Client: The target is a ubiquinone-binding protein from Gammaproteobacteria: MAVIERSALVLHSARQMFDLVNDVIHYPSFLPWCDGVEIHSQSEEEVVASLNINKGGVKQRFTTCNQLIEGHRIEMRLVDGPFSSLSGAWGFKALNETACKVSLDLHFEVSGSLTNIAVGKVFQQVANAMVDAFVKRAGEVYGA

The starting minibinder is: DKYKKEVLEILKKYYKDPELEKLAEKVIEKKPEKAKLIYDIAKEGVEEGYFNDPEEKESFLKILKTLAQ

Structure prediction before any mutation:
């Protein structure tokens, strides 16, 4: 079982950070490890999407079902991928109208094959860097 | 002004990090309107138990450095 628990205080609203993270179609434009995104369904309450990750020549594709609590939380569950399990959540807690705390909690496991061990290591690297990547992107998009 | 005193008391009592205290004081002196935000961050850290977490303290320092600019 691998665990990612990361957080950051940001000078952007909870709404801004929620919208940025939920805008999965744009991930390939600023995440160097993301080769593509396919949205299978999208509503105000749920997004089902596949992400193609390519880092260090290690490629993987996984699909999550994301349950949305608009402006507050994105709960992720695995639909399909190289993991025996994957679940987690993004949290966006407002501190005031222009600042929030962004958090990411992820839990995953891979099967014991050599290929899946490399996939797991790459995913952990990517996931551990996610919060910082979105904090940086927020400055590019929202001007701070 | 009111928030400045409360922030420094919270930081001294719970966070016990001289760099954090010094920078928070500098920011509030230069930008008094930010005192409420700094208070809210510090108070949440006490209420949720984050004041002992090195990652949370580093994030707090980053915010203060940004506000000090």
């Amino acid at each position: 079982m691998a665990v990612i628990e990361r957080s950051a205080l940001v000078l952007h609203s909870a709404r801004q950070m929620f919208d940025l993270v939920n805008d999965v179609i744009h991930y390939p434009s600023f995440l160097p490890w993301c080769d593509g995104v396919e949205i299978h369904s999208q509503s105000e309450e749920e997004v089902v999407a596949s992400l193609n990750i390519n880092k260090g020549g290690v490629k993987q594709r996984f699909t999550t079902c994301n349950q949305l609590i608009e402006g507050h939380r994105i709960e992720m569950r695995l639909v399909d991928g190289p993991f025996s399990s994957l679940s987690g959540a993004w949290g966006f807690k407002a501190l005031n109208e222009t600042a929030c705390k962004v958090s990411l909690d992820l839990h995953f496991e891979v099967s014991g094959s050599l290929t899946n061990i490399a996939v797991g290591k790459v995913f952990q690297q990517v996931a551990n860097a996610m919060v910082d990547a979105f904090v940086k992107r927020a400055g590019e998009v929202y001007g701070a | 002004d009111k928030y400045k005193k409360e922030v420094l008391e919270i930081l001294k009592k719970y966070y016990k990090d001289p760099e954090l205290e010094k920078l928070a004081e500098k920011v509030i002196e230069k930008k008094p309107e930010k005192a409420k935000l700094i208070y809210d961050i510090a108070k949440e850290g006490v209420e949720e138990g984050y004041f002992n977490d090195p990652e949370e303290k580093e994030s707090f320092l980053k915010i203060l450095k940004t506000l000090a600019q």

Consultant: All structures and binding outcomes here are computed predictions, and none comes from an experiment.

Client: What does E48Q+S59A do to the binder?

Consultant: Binder Glu48 forms a salt bridge with target Lys93, while Ser59 rests against target Leu9 and hydrogen-bonds to its backbone. The mutant comes out far behind the starting design in the prediction, with no reliable placement on the target. Losing both a charge and a hydroxyl probably removes polar anchors, though their contributions cannot be separated.

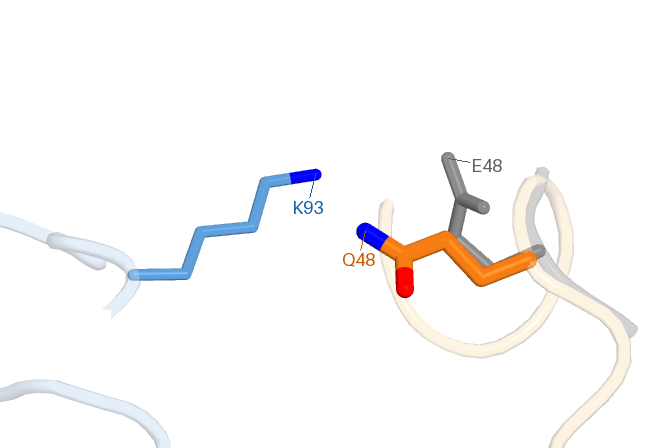
E48Q is overlaid on the earlier pose near target Lys93, with the old side chain gray, the new one orange and target residues blue. Each close-up shows one of several predicted models, with close polar atoms joined by dashes; the text goes by what most predictions agree on, which may be fewer bonds.

Client: How about D40W+I63F?

Consultant: Binder Asp40 grazes target Leu95, and Ile63 nestles against the target's Leu9, Val10 and Leu11. The modelled interaction gets much weaker, and the binding geometry becomes uncertain. Either aromatic ring may be too bulky where the helices meet the target, so the starting design remains the incumbent.

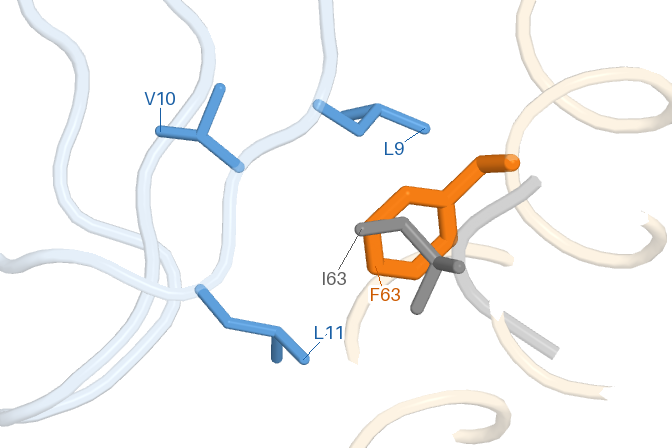
I63F is shown with target Leu9, Val10 and Leu11.

Client: And D40N+E44L?

Consultant: Both lie in binder helix 3, where Asp40 brushes target Leu95 and Glu44 lies against target Lys93, forming a salt bridge. This mutant comes out ahead in the prediction and becomes the incumbent. Asn40 hydrogen-bonds to the Leu95 backbone, and Leu44 contacts target Lys93 and Lys101. An amide can donate a hydrogen bond where a carboxylate cannot, and leucine suits the hydrocarbon stems of lysines, so either mutation could be responsible.

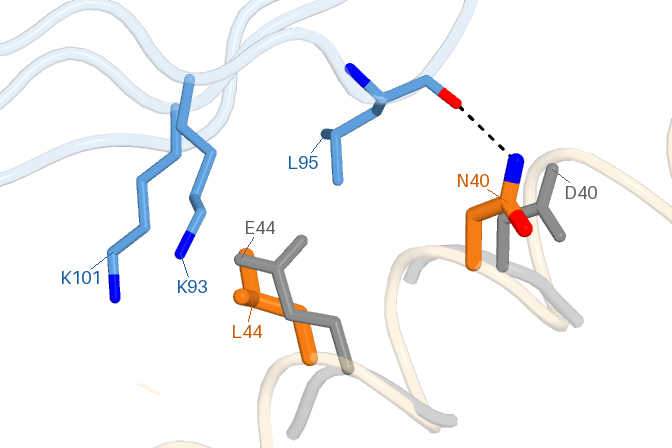
D40N+E44L is shown with target Lys93, Leu95 and Lys101.

Client: What happens with L37Y+E55Y?

Consultant: Binder Leu37 touches target Ala99, and Glu55 pairs with the charge of target Arg6. The prediction puts the mutant far behind the incumbent, without a dependable pose. Crowding near Ala99 and loss of the salt bridge are both plausible causes.

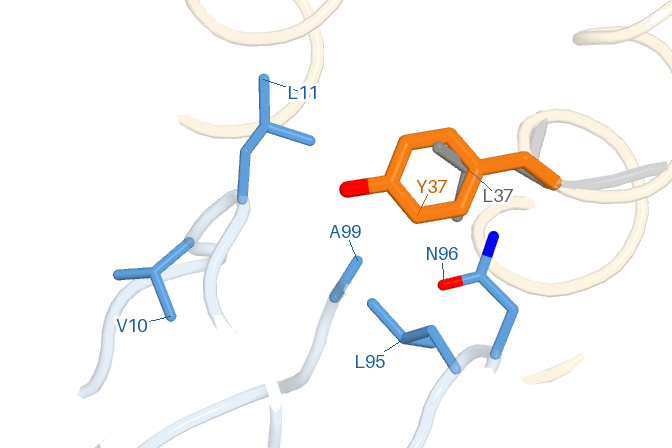
L37Y is overlaid on the earlier pose near target Leu95, Asn96 and Ala99.

Client: What about Y50Q alone?

Consultant: Tyr50, in the binder loop between helices 3 and 4, leans on target Lys101 and hydrogen-bonds to it. The modelled interaction gets stronger, and Y50Q is carried forward. Gln50 only skims Lys101, but binder Glu48 gains a salt bridge to that lysine and binder Phe60 reaches target Leu9, while binder Glu56 loses its hydrogen bond to target Ser7. Removing the ring may let neighboring side chains settle more favorably.

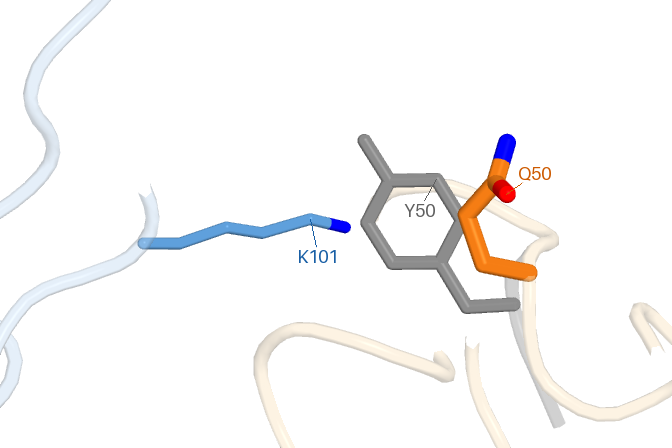
Y50Q is shown beside target Lys101.

Client: How does L44E+S59F fare?

Consultant: Binder Leu44 now sits against target Leu95 and Lys101, and Ser59 still bonds to the backbone of target Leu9. The mutant falls far behind in the prediction, and no convincing complex forms. Since the starting design docks with Glu44, I suspect Phe59 more: it replaces a small hydrogen-bonding group with a large ring.

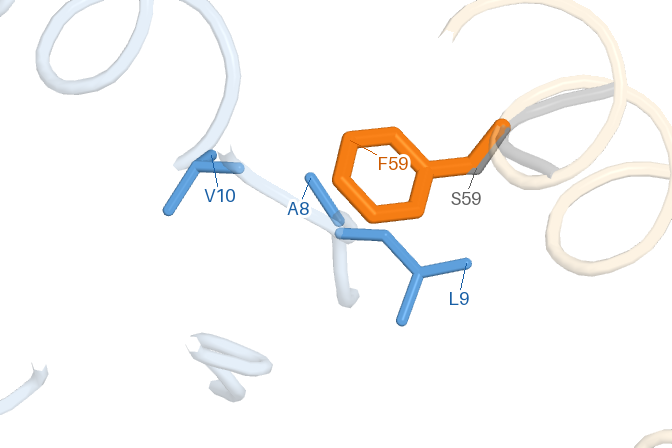
S59F is overlaid on the earlier pose beside target Ala8, Leu9 and Val10.

Client: What follows from N40I+L67N?

Consultant: Binder Asn40 bonds to the backbone of target Leu95, and Leu67, in helix 4, contacts target Leu11. A much weaker modelled interaction results, with no trustworthy pose. Isoleucine's side chain cannot make that hydrogen bond, and asparagine is a poor partner for leucine, so both may hurt.

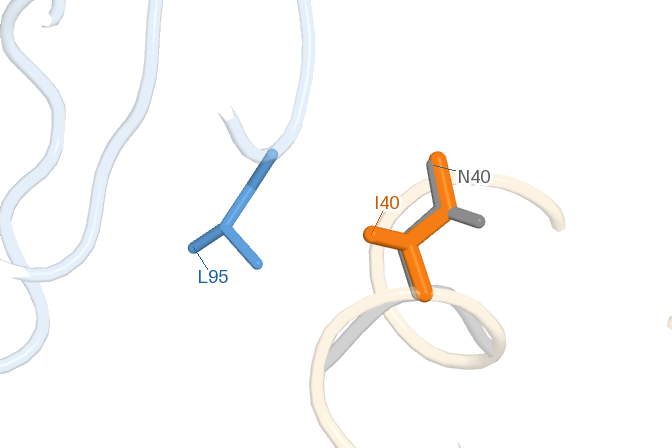
N40I is overlaid on the earlier pose next to target Leu95.

Client: And I41W+L44D?

Consultant: In binder helix 3, Ile41 touches target Leu9 and Leu95, while Leu44 touches target Leu95 and Lys101. This pair comes out far behind in the prediction, and its placement is unreliable. Tryptophan may overfill the space between the target leucines, while aspartate brings a charge and little nonpolar surface.

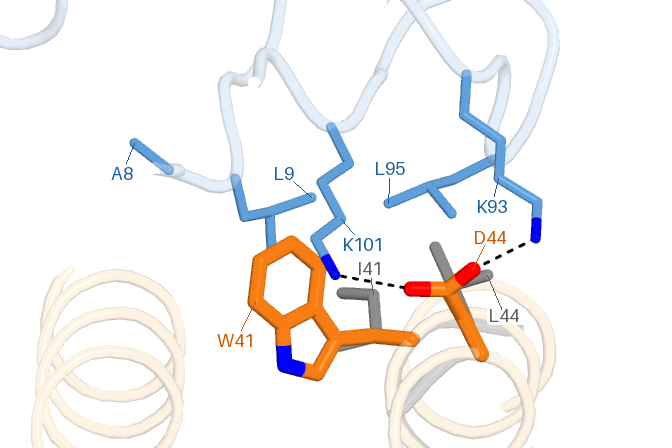
I41W+L44D is shown with target Leu9, Lys93, Leu95 and Lys101.

Client: What does L8M do?

Consultant: Binder Leu8, in helix 1, has no persistent contact with the target. The modelled interaction is essentially unchanged, so the incumbent stays. Met8 makes no lasting contact either, as expected of a conservative swap away from the interface.

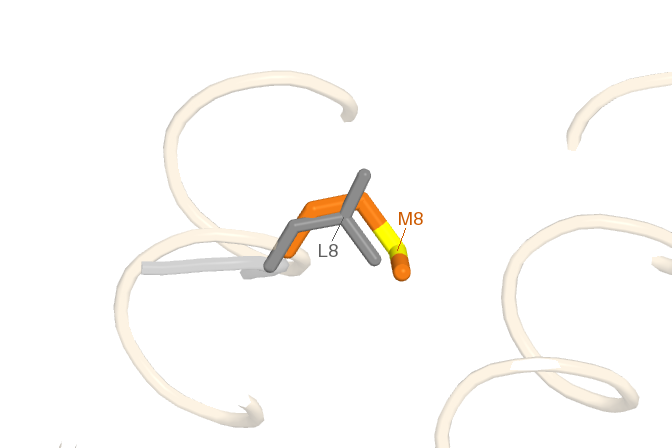
L8M is shown with no target residue close enough to draw.

Client: How about Q50V?

Consultant: Binder Gln50 makes only glancing contact with target Lys101. With valine, the modelled interaction gets weaker. Val50 touches Lys101 just as lightly, so the contacts do not explain the difference. Perhaps a flexible polar residue suits this loop better than either valine or tyrosine.

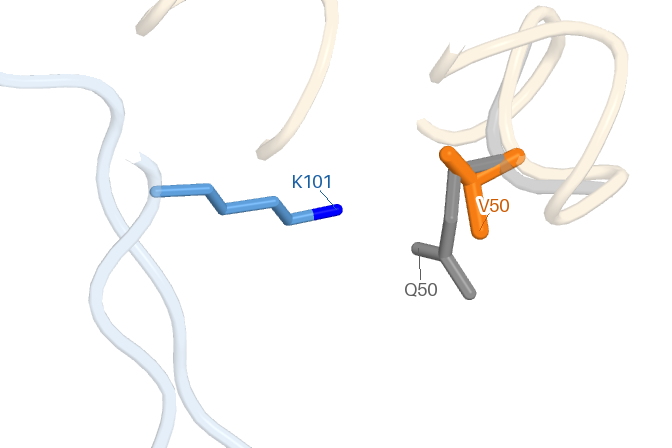
Q50V is shown beside target Lys101.

Client: What happens with K4Y+E56Y?

Consultant: Binder Lys4, in helix 1, has no stable target contact, while Glu56, in helix 4, forms a salt bridge with target Lys101. The mutant comes out ahead in the prediction, and both mutations join the incumbent. Tyr56 lies against target Leu9 and Lys101, and binder Glu55 gains a hydrogen bond to the backbone of target Ser7, although binder Phe60 leaves Leu9. The ring plausibly covers both the leucine and the lysine stem. Tyr4 finds no steady partner, making E56Y the likelier contributor, but no mutant isolates it.

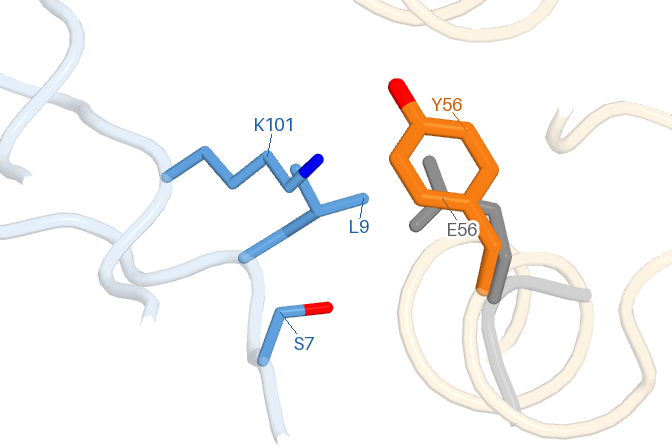
E56Y is shown with target Ser7, Leu9 and Lys101.

Client: And K34F?

Consultant: Lys34 belongs to binder helix 3 but does not consistently touch the target. Mutant and incumbent come out about level in the prediction, and lysine stays. Phe34 also lacks a regular partner, so its added nonpolar surface apparently goes unused.

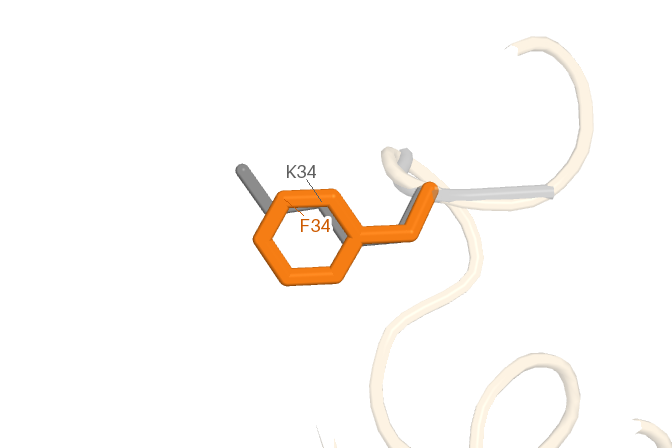
K34F is shown with no target residue within drawing range.

Client: How does L44Y+E55D compare?

Consultant: Binder Leu44 rests on target Lys93 and Lys101. Binder Glu55 lies along target Arg6, pairs with its charge and bonds to the backbone of target Ser7. The modelled interaction gets much weaker. Tyr44 touches both lysines and target Leu95, while Asp55 keeps the polar links but loses the packing against Arg6. Binder Ser59 gains target Ala8, yet binder Leu37 and Ile41 both lose Leu95, and Ile41 also loses target Leu9. The larger ring may prop helix 3 away from these leucines, with the shorter acid adding to the cost.

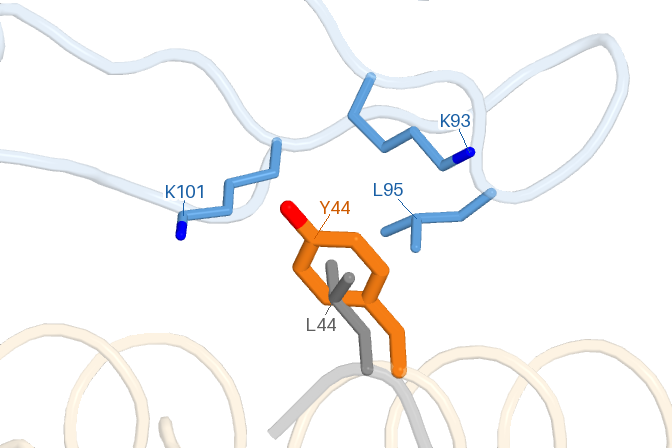
L44Y is shown with target Lys93, Leu95 and Lys101.

Client: What about D17S+F51Y?

Consultant: Asp17 and Phe51 occupy binder loops and have no sustained target contacts. The prediction is roughly a tie, and neither mutation is kept. Neither new residue engages the target steadily, and binder Leu37 slips off target Leu95, suggesting that this contact alone is dispensable.

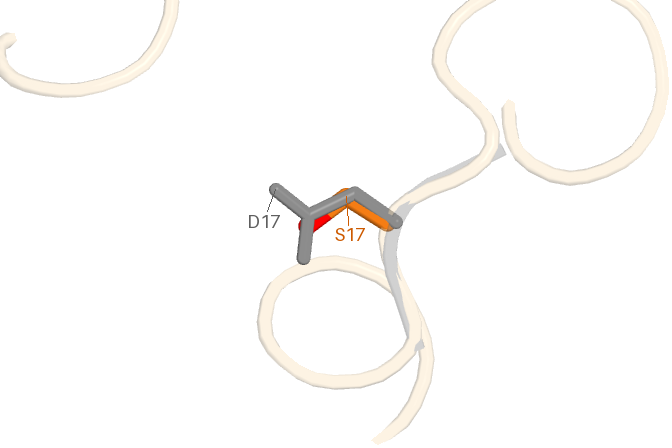
D17S is shown with no target residue near enough to include.

Client: What does N52G+E55D do?

Consultant: Binder loop residue Asn52 has no regular target partner, whereas Glu55 engages target Arg6 and Ser7. This mutant comes out behind in the prediction. Gly52 makes no lasting contact, and Asp55 retains only the Arg6 salt bridge. Aspartate's shorter reach is a plausible cause, although glycine could also loosen the loop.

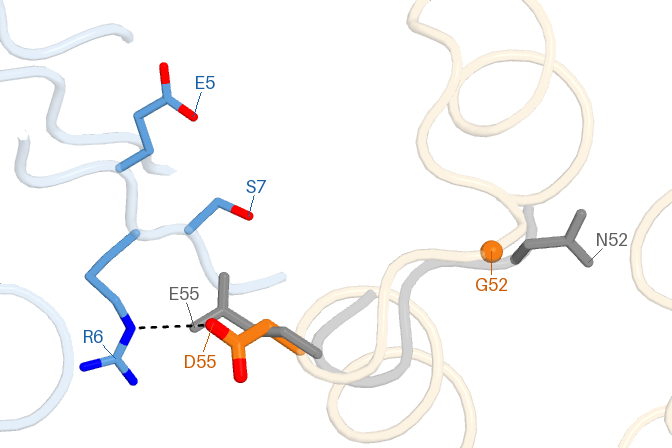
N52G+E55D is shown with target Glu5, Arg6 and Ser7.

Client: And D53N+E55D?

Consultant: Asp53, in the same binder loop, also lacks a steady contact, while Glu55 holds target Arg6 and Ser7. The modelled interaction gets weaker. Asn53 gains no partner, Asp55 scarcely reaches Arg6, and binder Gln50 loses the hydrogen bond it makes to target Lys101 in the incumbent. Every mutant carrying E55D falls behind, which suggests that glutamate's length matters, though E55D never appears alone.

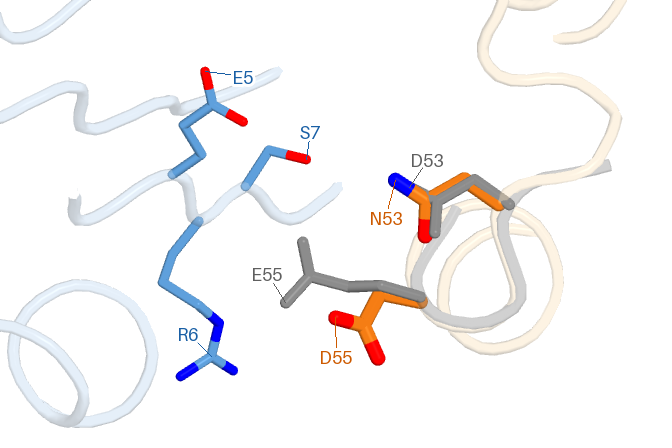
D53N+E55D is shown with target Glu5, Arg6 and Ser7.

Client: Which design is best overall?

Consultant: The incumbent, K4Y+D40N+E44L+Y50Q+E56Y, comes out far ahead of the start in the prediction, with a confidently modelled interface. Its sequence is: DKYYKEVLEILKKYYKDPELEKLAEKVIEKKPEKAKLIYNIAKLGVEEGQFNDPEYKESFLKILKTLAQ

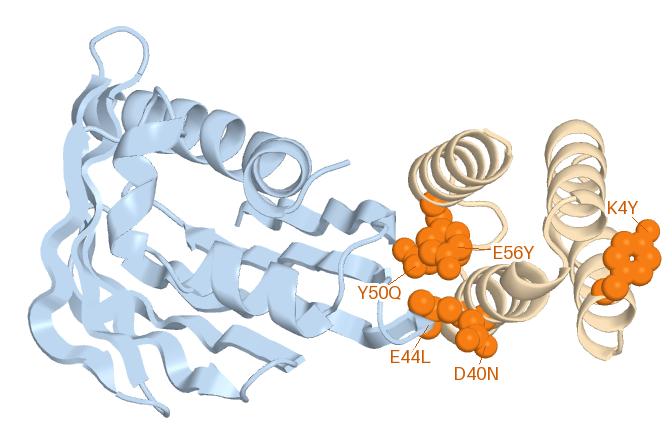
The final complex shows the target in pale blue and the binder in pale orange, with side chains that differ from the start as orange spheres.

Client: So what does this target want from a binder?

Consultant: The predictions favor two helices laid against the target's strands, combining nonpolar packing with hydrogen bonds to its backbone. On binder helix 3, they favor medium-sized aliphatic side chains: Leu37 against target Leu95 and Ala99, Ile41 against target Leu9 and Leu95, and Leu44 against target Lys93 and Lys101. On helix 4, aromatic Tyr56 covers target Leu9 and Lys101, Ile63 spans target Leu9 through Leu11, and Thr66 meets Leu11.

For polar anchors, they favor binder Asn40 and a small Ser59, bonding to the target backbone at Leu95 and Leu9 respectively. A long acidic side chain, binder Glu55, reaches target Arg6 and Ser7, while binder Glu48 and Gln50 engage target Lys101.

They disfavor valine or tyrosine at binder position 50 relative to glutamine. With less certainty, because these mutations come in pairs, they also argue against aromatic bulk at 37, 40, 41, 44, 55, 59 and 63, an acid at 44, a shorter acid at 55, and removing the side chains that bond to the target's backbone.